Mutating a minibinder against 7,8-dihydroneopterin aldolase

The binder covers a mostly helical surface of 7,8-dihydroneopterin aldolase from an unclassified Candidatus Peregrinibacteria organism. Charged and polar side chains mingle there with hydrophobic ones, and loops border the helices. The binder has 93 residues and meets this surface with its first two helices.

Target sequence: MDTIHIEDLMLSTCIGITDEERSKPQTVKISVWLRTDISKAAKTDDINDTIDYAEVAKQIQILGKQERKTIERFAEDISQMILQKFDTNDVSVSVRKYCLEETDSVAITIHRSLTS

Starting binder: VNFKKLSAANLNVTSMILENRALFKEGMKLEKKLSKKEAEELEEQGEKASQAAIKVMLAGDGASPEQYEALVKAYLSAVEKYEELVEEFHHHQ

Backbone model:
């Protein structure tokens, strides 16, 4: 099955376990893998025949306006929004946060699917 | 409208999500044509529906039958409110 990959969407969001950490926005990077069949759009050259990845990015940025404690919850919210609103039954989401002195970043990557 | 096919007694949340995609796709297309205030209202209600769906999916075996039914009813109510906005704002076109 084909994949649309949104790599490292940067957004600012209030996220962290403590109130202090959540009081100031942090830049996170969001990556998304949308499993979908792109063959129709490849023939028609029509955005209506594929997933509008610009709209996916917009919806992620809207979700990012909410505060959260964990990147796990943000990844879950993103995956469920995508499954609810877009024509894919199989999505992977990665949320990367730059919050520890000892490492460059921490990330969660989750995989979610709908089954009929 | 397609969401009238949903019943708490007959569907898991996965089936409800699949059946409601057409409604949310219509709503996202409509948002591009709306005023800023109307678009924000529709976006907010869509988010409420999404969060309600998440609560149903996360409830799992830990919820009593009564708790699960309440979560599904909240989801269906949130989707119904979203549809009402889509219908209302279409009339403003």
């Amino acid at each position: 099955m084909d994949t649309i990959h949104i790599e490292d969407l940067m957004l600012s969001t209030c996220i962290g376990i403590t109130d202090e950490e959540r009081s100031k926005p942090q830049t996170v990077k969001i990556s998304v893998w949308l499993r979908t069949d792109i063959s129709k759009a490849a023939k028609t050259d029509d955005i209506n025949d594929t997933i509008d990845y610009a709209e996916v990015a917009k919806q992620i940025q809207i979700l990012g306006k909410q505060e959260r404690k964990t990147i796990e919850r943000f990844a879950e919210d993103i995956s469920q929004m995508i499954l609810q609103k877009f024509d894919t039954n199989d999505v992977s989401v990665s949320v990367r946060k730059y919050c520890l002195e000892e490492t460059d970043s921490v990330a969660i990557t989750i995989h979610r699917s709908l089954t009929s | 409208v397609n969401f009238k096919k949903l019943s708490a007694a007959n569907l898991n949340v996965t089936s409800m999500i699949l059946e409601n995609r057409a409604l949310f796709k219509e709503g996202m297309k409509l948002e591009k044509k709306l005023s800023k205030k109307e678009a924000e209202e529709l976006e907010e209600q869509g988010e409420k529906a999404s969060q309600a769906a998440i609560k149903v999916m996360l409830a799992g075996d830990g919820a009593s039958p009564e708790q699960y039914e309440a979560l599904v009813k909240a989801y269906l109510s949130a989707v119904e409110k979203y549809e009402e906005l889509v219908e209302e704002f279409h009339h403003h076109q």

Every structure and outcome here comes from computation, and no affinity has been measured. Each round mutates the reference, meaning the best design so far, and is compared with it.

1. With p.Ala39Lys and p.Ile54Thr, both in helix 2, predicted affinity is much higher. Ile54 lay against the target's Asp77 and Gln80; threonine keeps the Gln80 contact and adds a hydrogen bond to Gln84. A small hydroxyl side chain plausibly suits this polar patch. Lys39 brings a like charge near the target's Lys58, which offers no obvious benefit, though the two effects cannot be separated. Both mutations enter the reference.

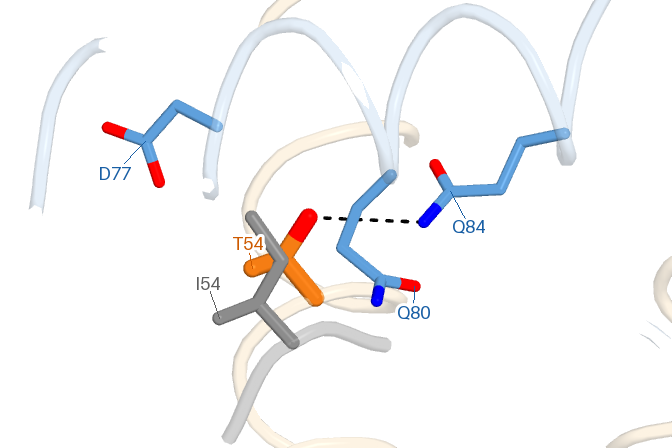
The p.Ile54Thr site with target Asp77, Gln80 and Gln84, showing the old side chain in gray, the new in orange and target residues in blue. Only one of the repeated predictions is pictured each time, with dashes for its possible hydrogen bonds; some don't hold up in repeat predictions, and the text doesn't count them.

2. Predicted affinity is lower with p.Ser50Met and p.Ala53Leu. Ser50 hydrogen-bonded to the target's Gln84; methionine makes a backbone hydrogen bond there and rests against target Met81. Leu53 touches Gln84, as alanine did. Salt bridges to target Asp52 and Lys58 disappear, so the added bulk may disturb the fit further away. Neither mutation is kept.

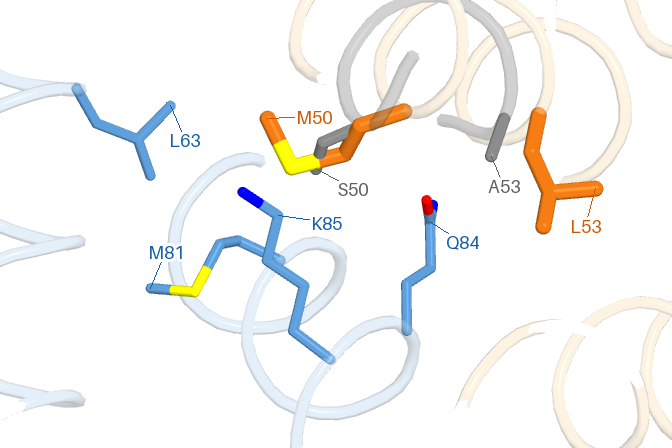
Mutations p.Ser50Met and p.Ala53Leu near target Met81 and Gln84.

3. Combining p.Arg21Lys, p.Glu31Asp, p.Ser50Gly and p.Leu58Ile gives much lower predicted affinity. Arg21, in helix 1, hydrogen-bonds to the target backbone at Leu83, Phe86 and Thr88, where a helix runs into a loop. Lysine preserves those bonds but loses a contact with Phe86 and a hydrogen bond to Asn89, perhaps because it lacks arginine's broad guanidinium group. Gly50 gives up its bond to target Gln84, while Asp31 and Ile58 retain their main partners.

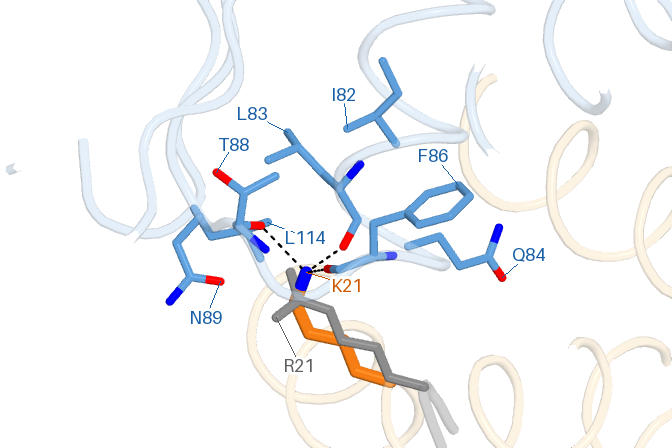
The p.Arg21Lys site with target Leu83, Phe86, Thr88 and Asn89.

4. The set p.Arg21Ala, p.Glu47Met, p.Gln51Arg and p.Ala53Leu leaves predicted affinity far lower. The complex cannot be modelled with confidence, so new contacts are unknown. Alanine cannot supply Arg21's side-chain hydrogen bonds, and methionine is a poor substitute for Glu47 as a partner of the target's Gln66.

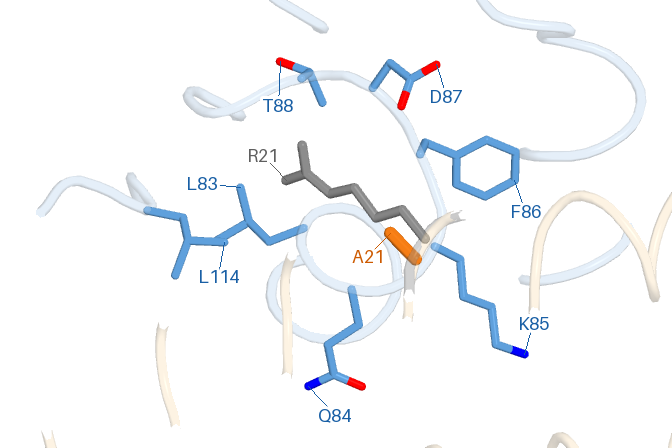
Mutation p.Arg21Ala, overlaid on the reference pose, near target Leu83, Phe86 and Thr88.

5. For p.Arg21Glu with p.Gln51Asn, predicted affinity is much lower. No reliable binding mode emerges. Gln51 only grazed the target, making position 21 the likelier cause: a carboxylate cannot donate hydrogen bonds to backbone carbonyls and may be repelled by the target's Asp87.

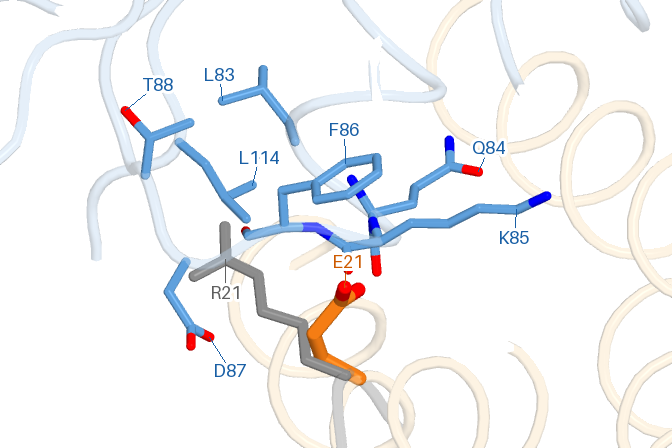
Mutation p.Arg21Glu, overlaid on the reference pose, near target Phe86, Asp87 and Thr88.

6. Together, p.Met28Lys, p.Glu43Val, p.Ser50Tyr and p.Gln51His lower predicted affinity. Met28 lay across the target's Glu55, Gln59 and Phe86. Lysine forms a salt bridge with Glu55, but leaves the other two and approaches the positive Lys58. Val43 loses glutamate's contacts with target Lys58 and Ile62, Tyr50 trades the Gln84 bond for contact with Lys85, and the binder shifts. One new salt bridge apparently cannot cover these losses.

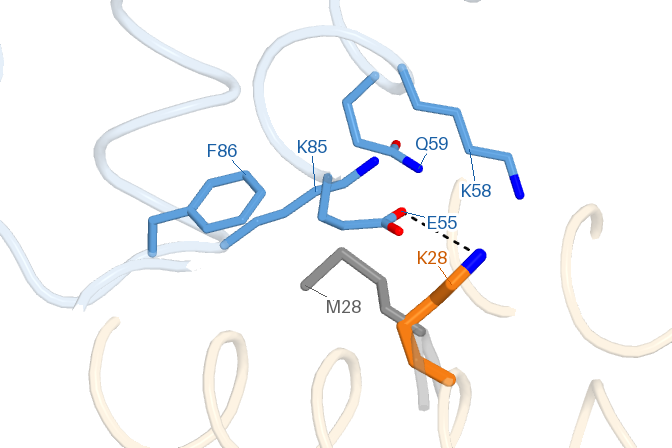
The p.Met28Lys site with target Glu55, Lys58, Gln59 and Phe86.

7. Predicted affinity is far lower after p.Arg21Asn, p.Lys29Ser, p.Gly46Glu and p.Gln51His. The binder's placement becomes uncertain. Asparagine can donate hydrogen bonds, but it is neutral and probably too short to replace arginine. Lys29, which bonded to the target's Asn48, is also gone.

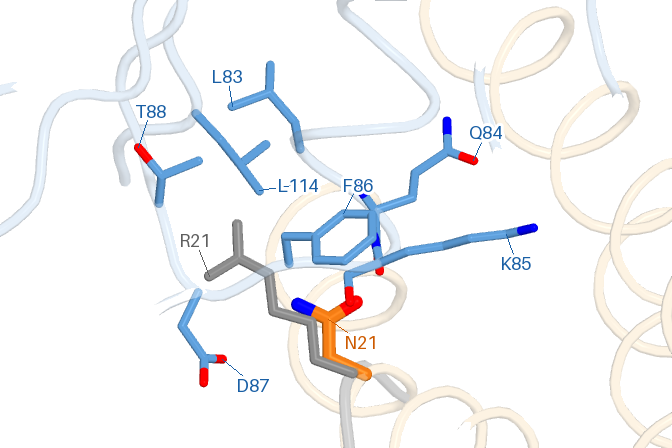
Mutation p.Arg21Asn, overlaid on the reference pose, near target Leu83, Phe86 and Thr88.

8. Pairing p.Arg21His with p.Glu47Arg yields much lower predicted affinity. The modelled pose is too uncertain to interpret. Histidine lacks arginine's reach and dependable charge, while position 47 reverses charge where it touched the target's Leu63 and bonded to Gln66. Either could contribute.

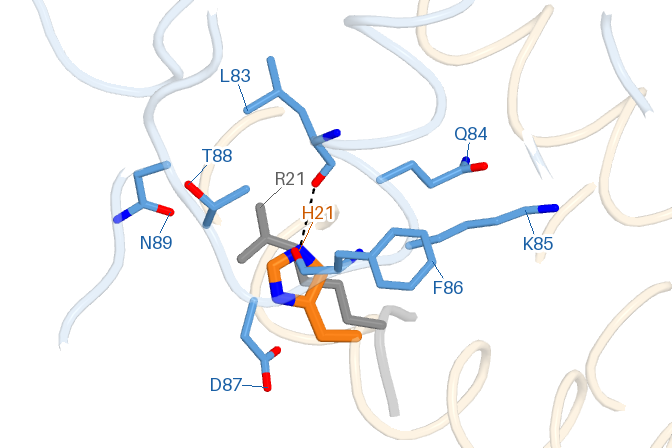
The p.Arg21His site with target Leu83, Phe86, Thr88 and Asn89.

9. With p.Ile17Val and p.Arg21Val, predicted affinity is far lower, and the binder has no dependable position. The first mutation merely trims a side chain beside the target's Gln84. The second removes a whole network of hydrogen bonds and seems the more damaging.

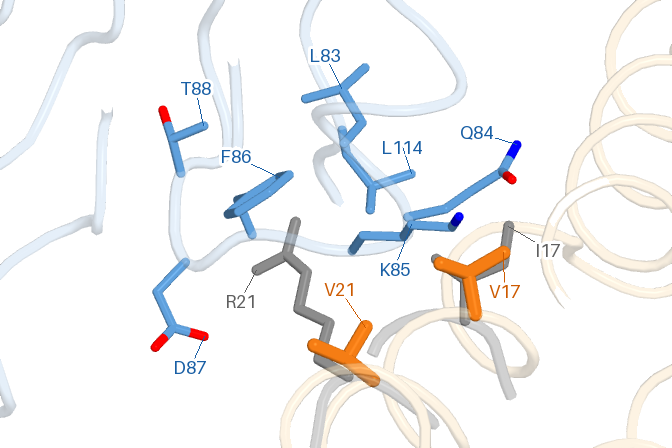
Mutations p.Arg21Val and p.Ile17Val, overlaid on the reference pose, near target Leu83, Gln84 and Phe86.

10. Mutations p.Ile17Val and p.Leu18Ile give lower predicted affinity. Val17 keeps the target's Gln84 and adds Leu114, but Ile18 only brushes Leu114, against which leucine was seated. Branching closer to the backbone may fit less well here. The binder's Thr54 also loses its bond to Gln84, and its Lys32 loses the salt bridge to Asp52.

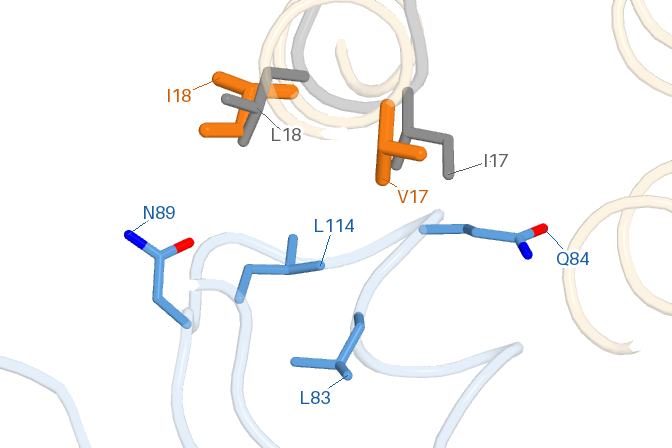
Mutations p.Ile17Val and p.Leu18Ile near target Gln84, Asn89 and Leu114.

11. Predicted affinity is much lower for p.Phe24Lys with p.Lys39Glu. No trustworthy complex is obtained. Phe24 rested against the target's Lys85, so lysine would replace a hydrophobic contact with a like charge. That may outweigh any attraction between Glu39 and the target's Lys58.

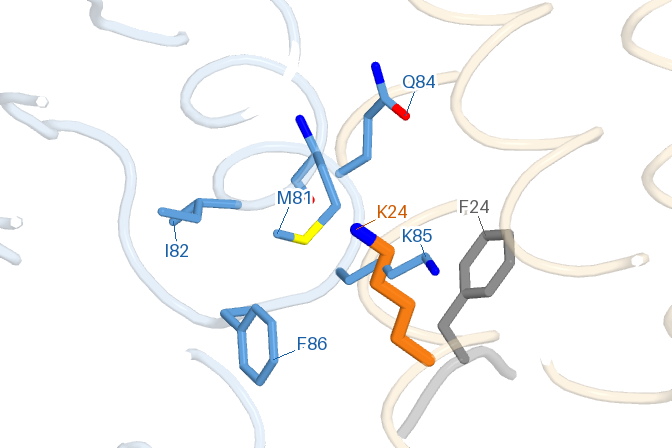
Mutation p.Phe24Lys, overlaid on the reference pose, near target Lys85 and Phe86.

12. The combination p.Ile17His, p.Met28Lys, p.Lys39Gln and p.Gln51Ser has far lower predicted affinity. His17 extends its contacts from target Gln84 to Leu83 and Leu114, while Gln39 and Ser51 make no lasting contact. Lys28 again pairs with target Glu55 at the expense of Gln59 and Phe86, suggesting that position 28 is better filled by a hydrophobic side chain.

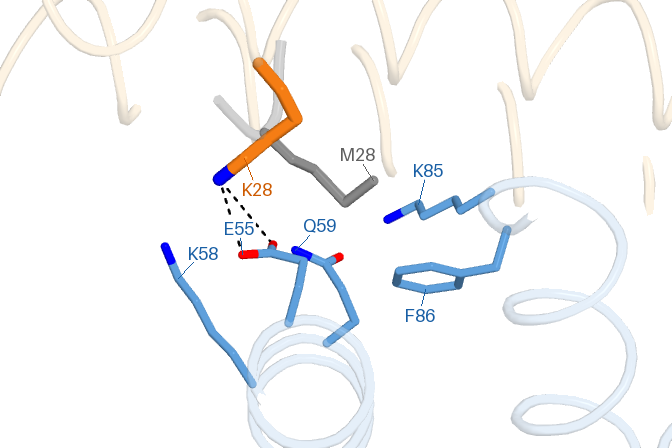
The p.Met28Lys site with target Glu55, Lys58, Gln59 and Phe86.

13. Introducing p.Thr14Trp and p.Arg21Trp makes predicted affinity much lower. The binding mode is unresolved. Thr14 touched the target's Leu114, where a large ring may not fit. At position 21, tryptophan offers bulk but only one side-chain hydrogen-bond donor and no charge.

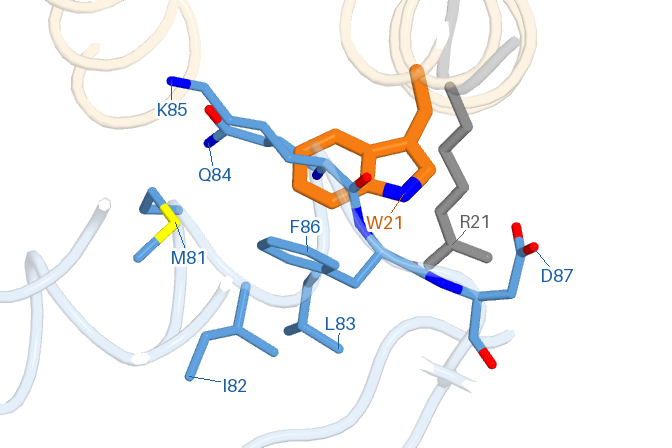
Mutation p.Arg21Trp, overlaid on the reference pose, near target Leu83, Lys85 and Phe86.

14. With p.Lys39Ala, p.Ser50Thr, p.Thr54Glu and p.Leu58Phe, predicted affinity is lower. Glu54 gains a salt bridge to the target's Arg73, but sits near the negative Asp77 and loses threonine's bond to Gln84. Thr50 now bonds to Gln84 only through backbone. Phe58 keeps the contact with target Glu76, and Ala39 removes a like-charge pairing. Weaker hydrogen bonding around Gln84 is a plausible cost.

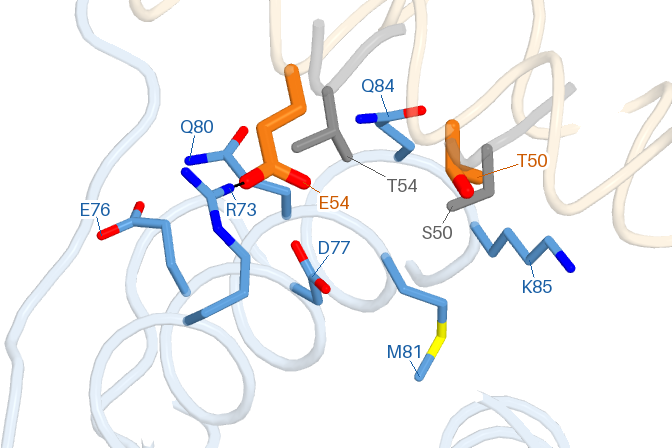
Mutations p.Thr54Glu and p.Ser50Thr near target Arg73, Asp77, Gln80 and Gln84.

15. Lower predicted affinity follows p.Leu18Pro and p.Glu43Gln. Gln43 still touches the target's Ile62 but, being neutral, forms no salt bridge with Lys58. Pro18 remains against target Leu114, although proline may strain helix 1. The binder's Lys32 also loses its salt bridge to Asp52.

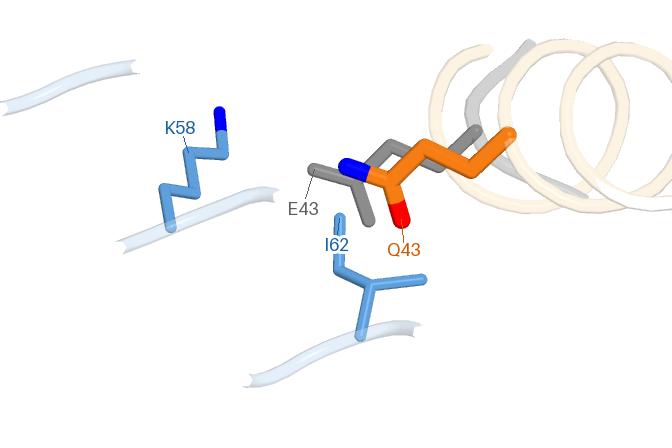
The p.Glu43Gln site with target Lys58 and Ile62.

16. The set p.Ile17Leu, p.Met28Leu, p.Lys29Glu and p.Gln51Arg results in lower predicted affinity. Leu17 keeps the target's Gln84, and Leu28 adds Lys85 to methionine's contacts. The likelier costs are polar: Glu29 loses the bond to target Asn48, Arg51 touches Gln66 but nears the positive Arg68, and the binder's Thr54 no longer bonds to Gln84.

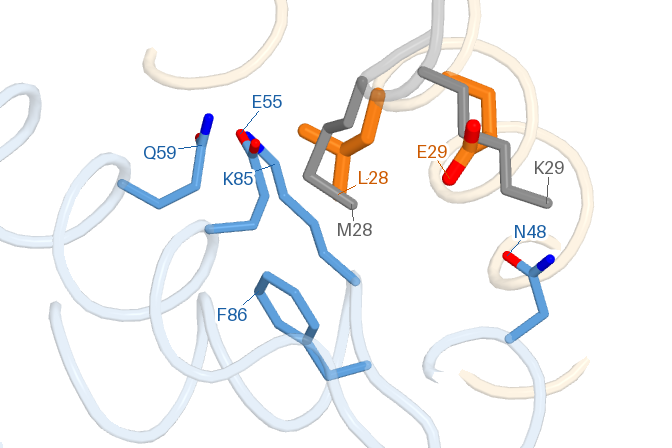
Mutations p.Met28Leu and p.Lys29Glu near target Asn48, Glu55, Lys85 and Phe86.

17. Predicted affinity is higher with p.Leu11Phe, p.Ile17Val, p.Met28Phe and p.Leu76Phe. Phe28 spans the target's Glu55, Gln59, Lys85 and Phe86, adding Lys85 to methionine's set; a flat ring may cover this patch well. Val17 touches target Leu114 as well as Gln84. The binder's Asn20 and the backbone of its Arg21 gain hydrogen bonds to Gln84. Phe11, in a loop, and Phe76, in helix 3, make no steady contact with the target. No single mutation can be credited, and all four pass into the reference.

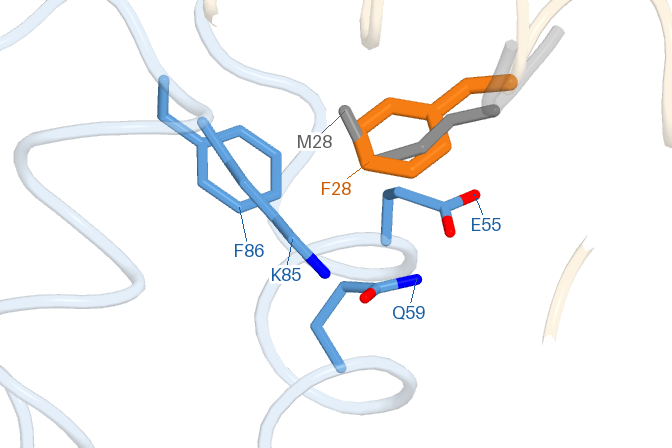
The p.Met28Phe site with target Glu55, Gln59, Lys85 and Phe86.

18. Mutations p.Phe28Leu and p.Glu47Arg give much lower predicted affinity. Leu28 touches the same target residues as phenylalanine, so its contacts alone do not explain the drop. Arg47 lies against target Leu63 and Gln66 but loses glutamate's Ile62 contact and hydrogen bond to Gln66. The newly gained bonds from the binder's Asn20 and Arg21 to Gln84 also vanish. The reference stands.

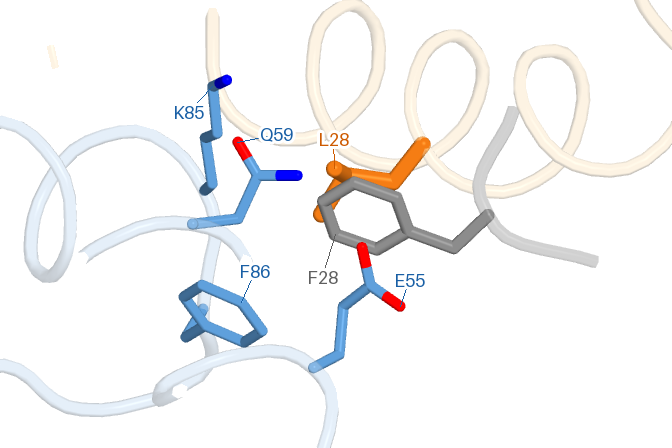
The p.Phe28Leu site with target Glu55, Gln59, Lys85 and Phe86.

The best design comes from round 17 and carries p.Leu11Phe, p.Ile17Val, p.Met28Phe, p.Ala39Lys, p.Ile54Thr and p.Leu76Phe. Its interface is modelled with confidence, and its predicted affinity is much higher than that of the starting binder.

Final binder: VNFKKLSAANFNVTSMVLENRALFKEGFKLEKKLSKKEKEELEEQGEKASQAATKVMLAGDGASPEQYEALVKAYFSAVEKYEELVEEFHHHQ

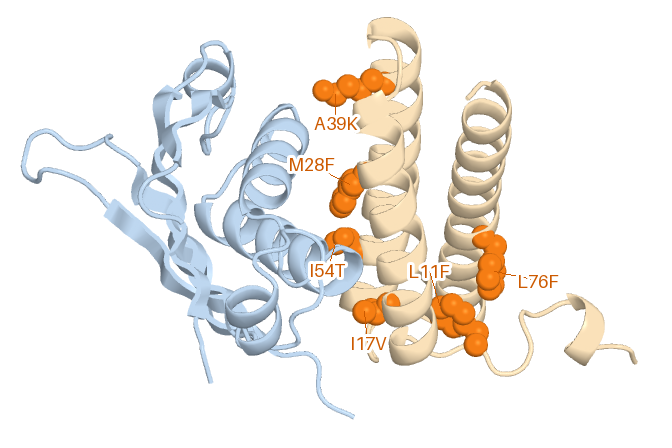
The final complex, with the target in pale blue, the binder in pale orange and side chains that differ from the start as orange spheres.

Because mutations always come in groups, the preferences of individual positions are inferences. Above all, the predictions favor arginine at binder position 21, bonding to the target backbone at Leu83, Phe86 and Thr88 and to the neighboring Asp87 and Asn89. Every variant that replaces it, even with lysine, has much lower predicted affinity.

They also favor small polar side chains around the target's Gln84, supplied by the binder's Asn20, Ser50 and Thr54. Hydrophobic groups suit binder position 17, beside Gln84 and Leu114, and positions 24 and 28, where phenylalanines cover the Lys85 and Phe86 patch. At the other end of the interface, binder Glu31 and Glu43 pair with target Lys58, Glu47 with Gln66, and Lys32 with Asp52.

The models argue against lysine at binder positions 24 and 28, larger side chains at 50, glutamate at 54, and loss of the acid at 43 or 47. They favor keeping this hydrogen-bond network intact over trading any part of it for a new salt bridge.